The target is the type IV pilus assembly protein PilZ from Leptospira.

Target sequence: MVLGKNEILGNLEDMSVIGASISSREEILLGERVKFMSPLLSVEIEADIIRKDLVQEKYKYGLVFHDLPDAVIAEILNKIVSAD

Starting binder: SARRLARKARRLLREARRHYRRVERLRDRGVSKRKFRKAMKQALDLDAEIADHAFYVVELLRRDPDAEPIGEIIWDAFEEGRRAVRIIVRALN

Co-folded model of the target and the binder:
Amino acid sequence: MVLGKNEILGNLEDMSVIGASISSREEILLGERVKFMSPLLSVEIEADIIRKDLVQEKYKYGLVFHDLPDAVIAEILNKIVSAD
Amino acid sequence: SARRLARKARRLLREARRHYRRVERLRDRGVSKRKFRKAMKQALDLDAEIADHAFYVVELLRRDPDAEPIGEIIWDAFEEGRRAVRIIVRALN
């Protein structure tokens, strides 16, 4: 789930300690800074859009997370384990 | 420059692919958890290097959308890192 300047909602497809894949019908520009929020995490993460594909009338985005504290990295790693 | 950014992105992708293949071999051999913890540190260090480079790639993309192929390369490197981390996490649990 991604919150940008316009609070655009998306579906989380995959997540790692350094980024996430989301899909959304809303257009976001390459290089745009967004706030990433997910029910899997207790905090907001600042991220940038580094990849954008249009697949079957939905945009697929690659997000890169910036400057994550070690505690947030640990939280992400725990959620990856739990989701499996 | 864009050329230098692309060259480093391709190097990082090669490194990520090489690391992923190494992690696959560790899984297939059934090695100790110590080796997987070392592989995790290597994965996180590589991810940090990729993220640092991505910062400059994003700055270029803001000015020049035609640089999109460079963003694709760095994202592919992230995806290789994700695959490696997933294997390592399963092995450590």

All structures and changes in binding described here are computed predictions, not measurements.

## Design 1: Trp75 and Arg82

In the binder's third helix, Trp75 lies across target Ala20, Ser21, Ile50, Arg51 and Gly62 through Val64, while Arg82 meets target Asp14 and Ser16. Does Trp75→Tyr/Arg82→Tyr gain affinity?

No, predicted affinity falls, and the starting binder remains the incumbent, the best so far. No reliable bound structure emerges. A smaller ring may cover Trp75's patch poorly, but either swap could be responsible.

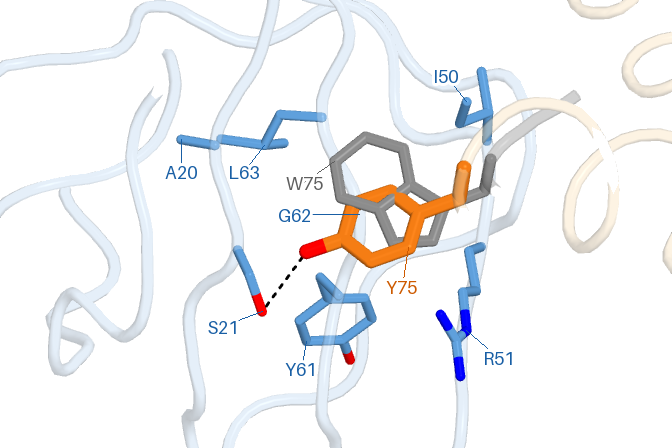
Trp75→Tyr near target Ile50, Arg51 and Gly62, with the old side chain gray, the new one orange and target residues blue. Each close-up shows one of several predicted models, with close polar atoms joined by dashes; the text goes by what most predictions agree on, which may be fewer bonds.

## Design 2: Glu68 and Arg82

Binder Glu68, also in helix 3, touches target Leu30 and sits near the like-charged Asp53. Would you agree that Glu68→Arg/Arg82→Asn makes a better binder?

The prediction agrees, by a wide margin, and this becomes the incumbent. Arg68 forms a salt bridge with target Asp53 and a hydrogen bond to the Lys52 backbone. Asn82 hydrogen-bonds to target Asp14 and still touches Ser16, while binder Arg86 gains a hydrogen bond to the target's Met15 backbone. Relieved repulsion and better polar pairing could both contribute.

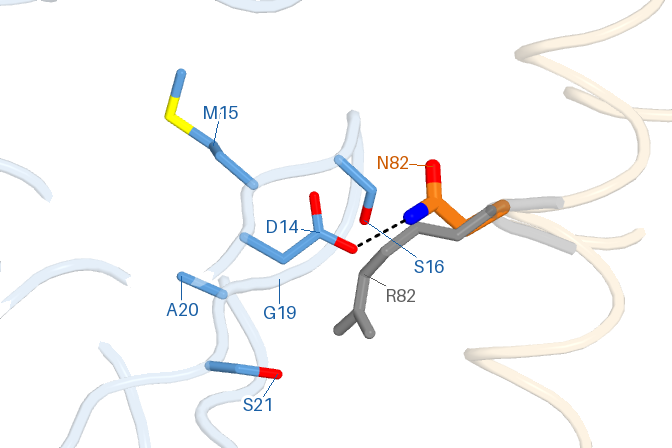
Arg82→Asn beside target Asp14, Met15 and Ser16.

## Design 3: Asp47 and Arg90

Binder Asp47, in helix 2, rests against target Val17 and Ile18; Arg90, in helix 3, pairs with target Asp84. With Asp47→Leu/Arg90→Tyr, should we expect improvement?

No, expect a decline. Leu47 keeps only Ile18, Tyr90 finds no lasting partner, and binder Asn82 loses its hydrogen bond to Asp14. The lost polar contacts may outweigh anything leucine offers.

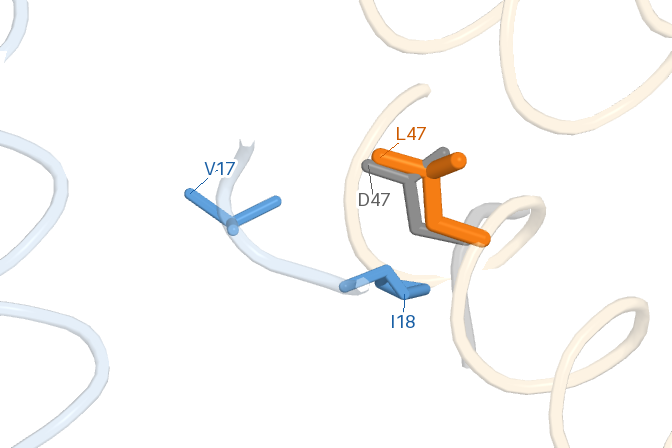
Asp47→Leu beside target Val17 and Ile18.

## Design 4: Phe78

Binder Phe78, midway along helix 3, contacts target Ile18 and Gly19. Which way does affinity move with Phe78→Met?

Sharply upward in the prediction, so Met78 joins Arg68 and Asn82 in the incumbent. It touches target Ile18 and Val64, and binder Ala51 now reaches Ile18 too, although Trp75 gives up target Ala20 and Leu63. A flexible side chain probably fits this hydrophobic patch better than a rigid ring.

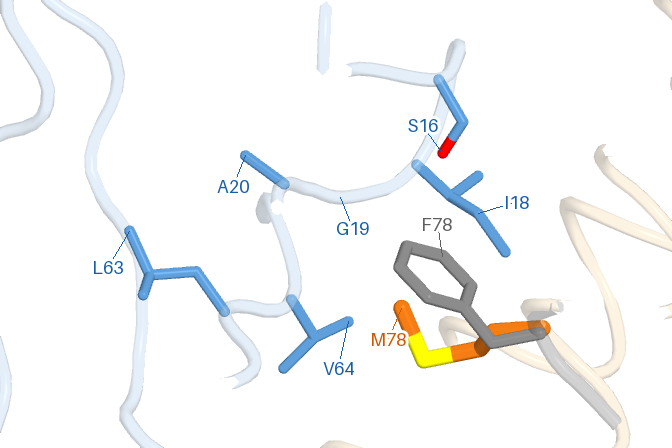
Phe78→Met among target Ile18, Gly19 and Val64.

## Design 5: Val85

Binder Val85, in helix 3, only grazes target Leu77. Does Val85→Ile leave affinity intact?

Yes, predicted affinity holds, and the incumbent stays. Ile85 brushes target Val17 as well as Leu77, probably too lightly to matter. Binder Arg90 loses its salt bridge to Asp84 without evident net cost.

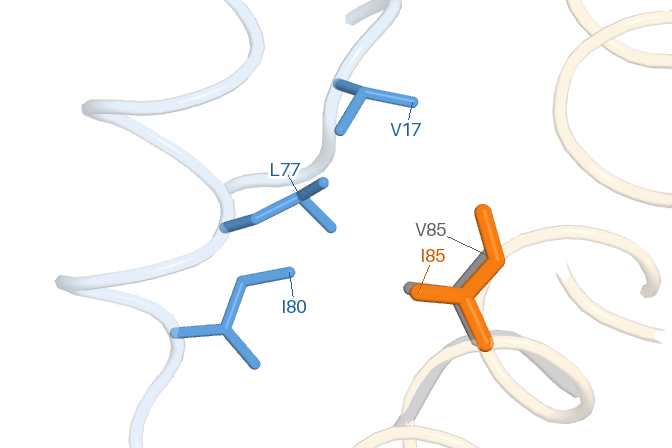
Val85→Ile near target Val17, Leu77 and Ile80.

## Design 6: Leu5 and Val85

Binder Leu5, in helix 1, has no lasting target contact, and Val85 has only its light touch on Leu77. Does Leu5→Phe/Val85→Ile raise affinity?

No, computed affinity is essentially unchanged. Phe5 stays clear of the target and Ile85 again skims Val17 and Leu77, so the extra bulk apparently has little to grip.

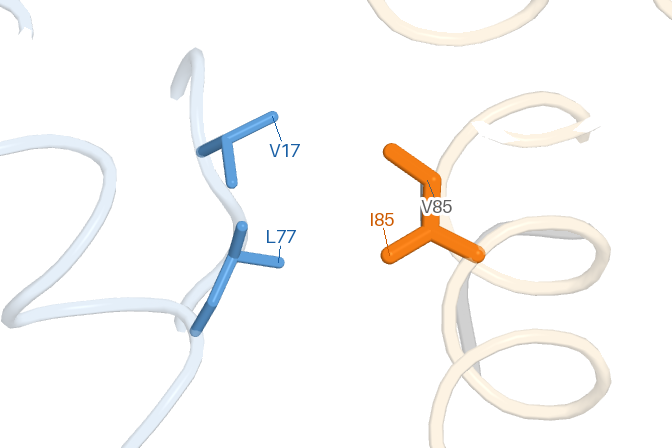
Val85→Ile beside target Val17 and Leu77.

## Design 7: Gly71 and Asn82

In helix 3, binder Gly71 just reaches target Ile50, and Asn82 hydrogen-bonds to target Asp14. Suppose someone claims that Gly71→Leu/Asn82→Tyr beats the incumbent: do you agree?

The prediction disagrees: it binds worse. Leu71 contacts target Leu30 and Ile50, while Tyr82 keeps the hydrogen bond and adds target Ile80. However, binder Val58 and Leu61 lose Ile50, and Arg62 stops packing against target Gly31. Leucine may wedge helix 2 away, though tyrosine could share the blame.

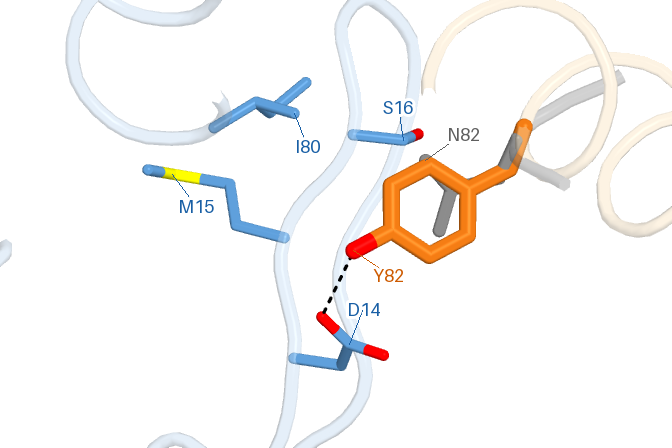
Asn82→Tyr near target Asp14, Ser16 and Ile80.

## Design 8: Phe55 and Glu59

In helix 2, binder Phe55 leans on target His66, while Glu59 has no regular partner. Should Phe55→Leu/Glu59→Asp improve the binder?

No, expect no meaningful change. Leu55 still meets His66 and Asp59 remains unengaged, suggesting that this contact needs no aromatic ring.

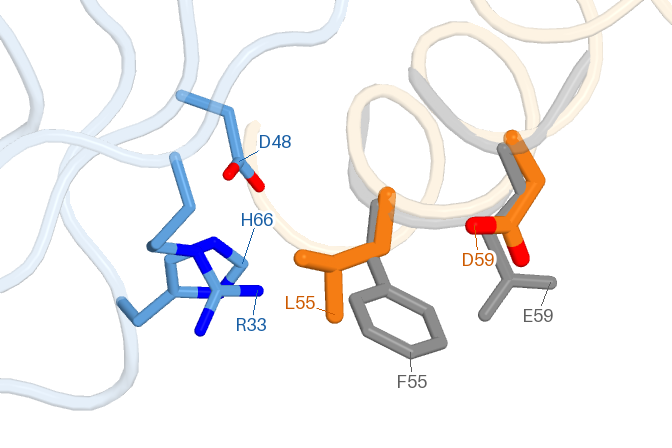
Phe55→Leu/Glu59→Asp with target Arg33, Asp48 and His66.

## Design 9: Glu59

Binder Glu59 makes no persistent target contact. Where does affinity go with Glu59→Asp alone?

Nowhere; the predicted value stays put. Aspartate keeps the charge and likewise touches no target residue, so the interface probably sees little difference.

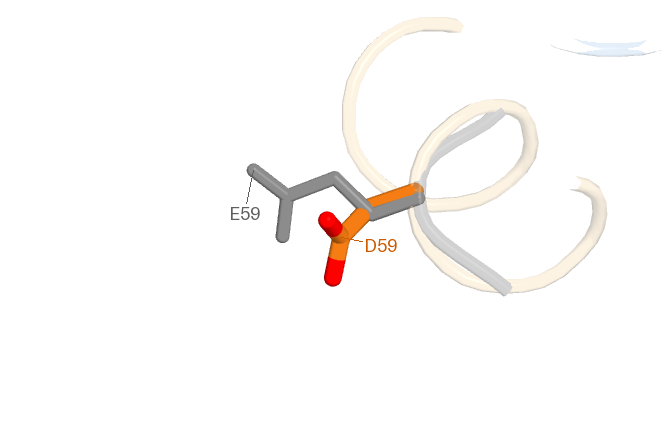
Glu59→Asp, with no target residue close enough to draw.

## Design 10: Leu5

Binder Leu5 lies outside the interface. Does affinity survive Leu5→Phe by itself?

Yes, modelled affinity is intact. Phe5 also misses the target, which likely explains why enlarging it achieves nothing.

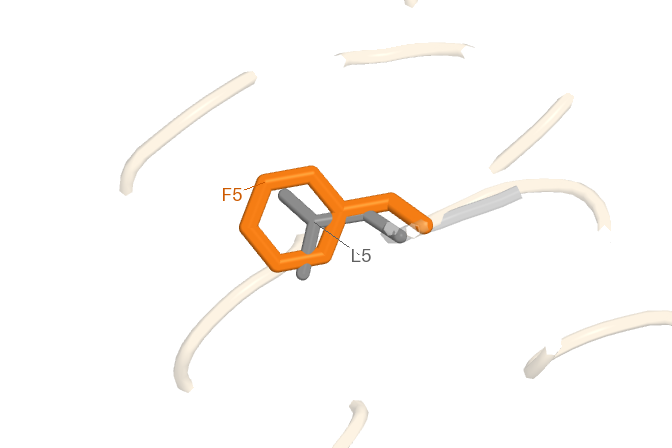
Leu5→Phe, with no target residue near enough to show.

## Design 11: Asp47 and Arg90

Binder Asp47 touches target Val17 and Ile18, and Arg90 bridges to target Asp84. Is Asp47→Thr/Arg90→Lys a gain in affinity?

No, predicted affinity drops. Thr47 retains only Ile18, binder Leu44 also loses Val17, and Lys90, despite its charge, fails to hold Asp84. Since design 5 tolerates losing that bridge, the combined losses may be what matters.

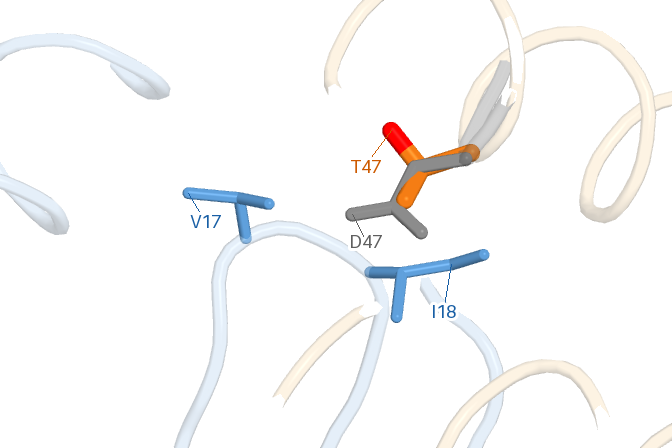
Asp47→Thr beside target Val17 and Ile18.

## Design 12: Ala54 and Phe55

These helix 2 neighbours contact target Val64 and His66, respectively. Would you back the claim that Ala54→Ser/Phe55→Leu outdoes the incumbent?

The prediction does not; they are about equal. Both contacts persist amid some reshuffling elsewhere, and serine is presumably small enough to fit in alanine's place.

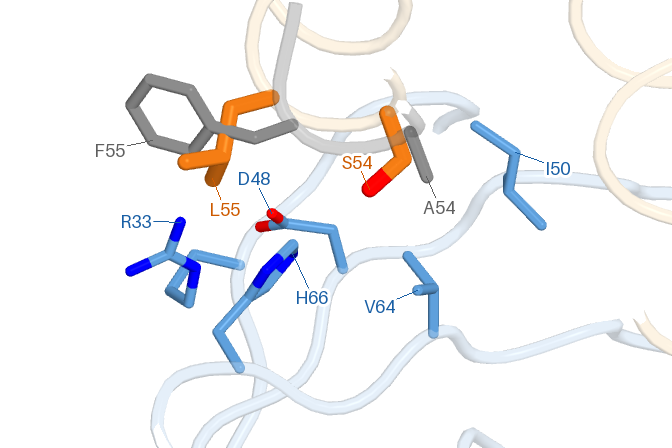
Ala54→Ser/Phe55→Leu near target Ile50, Val64 and His66.

## Design 13: Met40

Binder Met40, in helix 2, makes glancing contact with target Leu77. If we introduce Met40→Leu, should binding improve?

No, expect much the same binding. Leu40 loses that contact, which was probably contributing little.

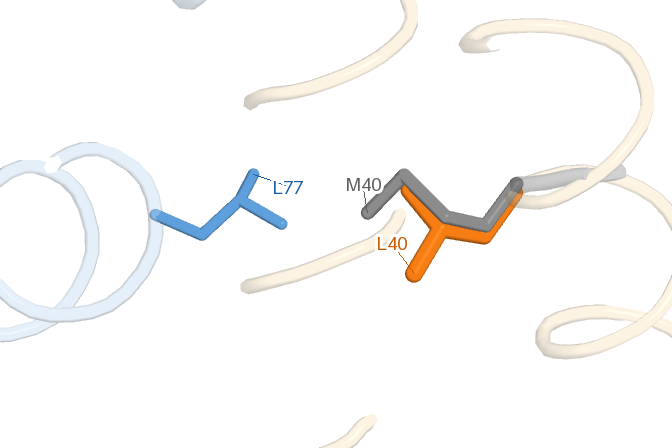
Met40→Leu near target Leu77.

## Design 14: Ala51 and Gly71

Binder Ala51, in helix 2, sits against target Ile18, and Gly71 grazes target Ile50. In which direction does Ala51→Asp/Gly71→Met move affinity?

Steeply downward, as predicted, with no dependable bound structure to inspect. Aspartate may bury a charge against hydrophobic Ile18, and methionine may crowd the space beside Ile50, but their effects cannot be separated.

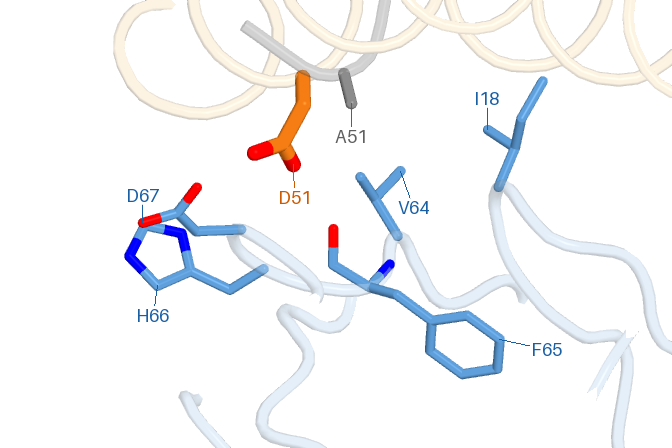
Ala51→Asp near target Ile18, Val64 and His66.

## Design 15: Glu72

Binder Glu72, in helix 3, lies close to target Asp53, another negative charge. Does Glu72→Ile leave affinity where it is?

Yes, the prediction is level. Ile72 removes the like-charge pairing and lies against target Arg51, yet gains nothing, perhaps because water already screens the repulsion.

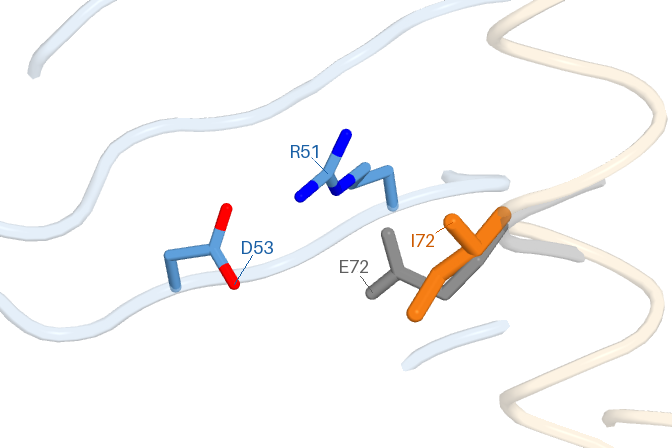
Glu72→Ile beside target Arg51 and Asp53.

## Design 16: Glu72

The incumbent still has Glu72 near target Asp53. Does the smaller, polar swap Glu72→Ser increase affinity?

No, predicted affinity is about the same. Ser72 only brushes target Arg51. With acidic, hydrophobic and polar residues faring alike, this position seems permissive.

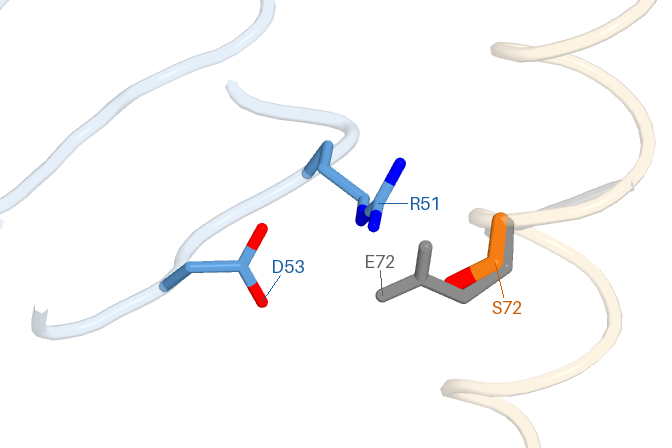
Glu72→Ser beside target Arg51 and Asp53.

## Design 17: Phe55

Binder Phe55 rests its ring on target His66. Is it fair to say that Phe55→Ser gives a better binder?

No, the two are predicted to be about equal. Ser55 hardly reaches His66, so that contact appears dispensable.

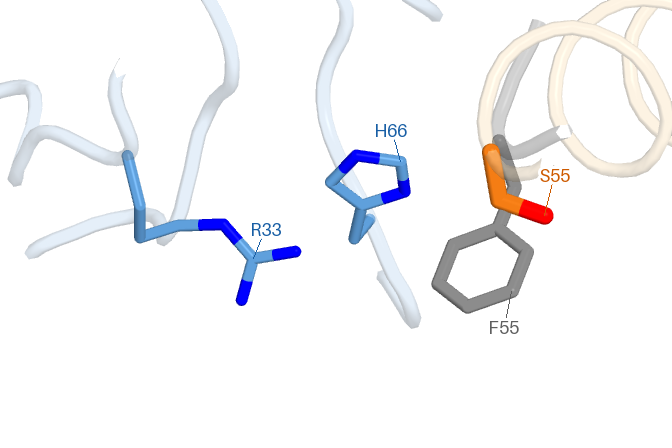
Phe55→Ser near target Arg33 and His66.

## Design 18: Trp75

In the incumbent, binder Trp75 covers target Ile50, Arg51 and Gly62. Should we expect Trp75→Ile to help?

No, expect weaker binding. Ile75 keeps Ile50 and Arg51 but misses Gly62. Elsewhere, binder Arg68 loses target Leu30, Asn82 its hydrogen bond to Asp14, and Asn93 its contact with Val81. Tryptophan's broad ring likely fills the space over the glycine and helps seat the whole helix.

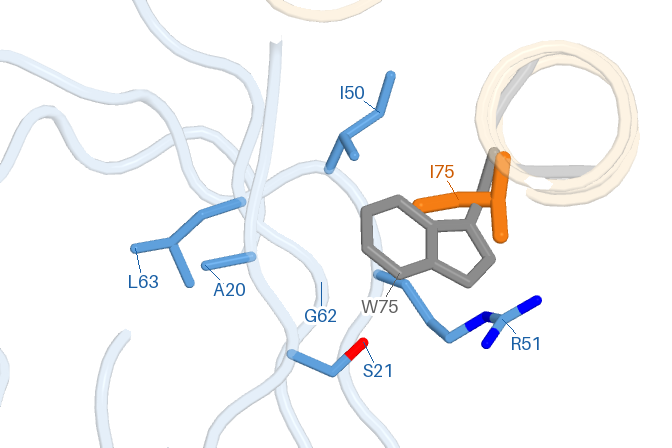
Trp75→Ile among target Ile50, Arg51 and Gly62.

## Design 19: Arg68

Binder Arg68 touches target Leu30, hydrogen-bonds to the Lys52 backbone and pairs with Asp53. Which way does Arg68→Gln shift affinity?

Neither way appreciably, in the prediction. Gln68 keeps Leu30 and the hydrogen bond without the salt bridge. Any contribution from this position in design 2 may therefore come from shedding glutamate's charge or gaining the backbone bond.

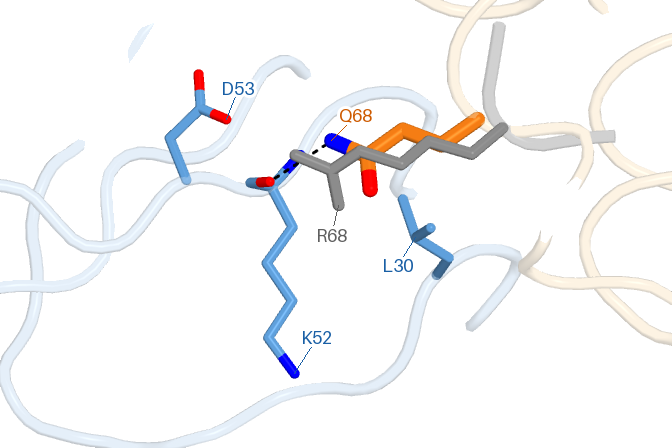
Arg68→Gln beside target Leu30, Lys52 and Asp53.

## What the target wants

The overall best is design 4, carrying Glu68→Arg/Phe78→Met/Arg82→Asn and predicted to bind far better than the start.

Final binder: SARRLARKARRLLREARRHYRRVERLRDRGVSKRKFRKAMKQALDLDAEIADHAFYVVELLRRDPDARPIGEIIWDAMEEGNRAVRIIVRALN

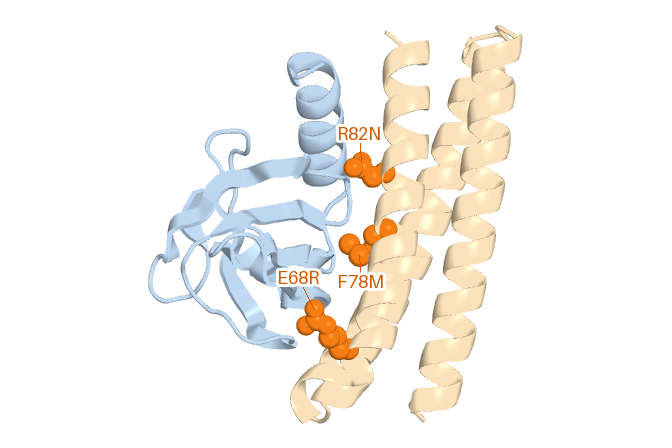
The final complex, with the target pale blue, the binder pale orange and side chains that differ from the start as orange spheres.

The predictions favor binder helices 2 and 3 lying across the target's hydrophobic Ile18, Ile50 and Val64. The clearest preferences, each tested alone, are flexible methionine over phenylalanine at binder position 78 and broad tryptophan over isoleucine at 75. Binder Val58, Leu61 and Ile74 also cover target Ile50, though they are never varied.

Around this core, the predictions favor polar partners: arginine or glutamine at binder position 68 for the target's Lys52 backbone, and asparagine at 82 for target Asp14, although the gains at these positions are not separated. Binder Arg62 and Arg86, both untested, pair with target Asp48 and with Asp14 and Asp84, respectively. Binder positions 5, 40, 54, 55, 59, 72 and 85 tolerate the swaps tried without predicted benefit.

The remaining cautions come from paired swaps, so they are less certain. The predictions favor keeping binder positions 51 and 71 small and uncharged, avoiding tyrosine at 75 and 82, and not replacing Asp47 and Arg90 together.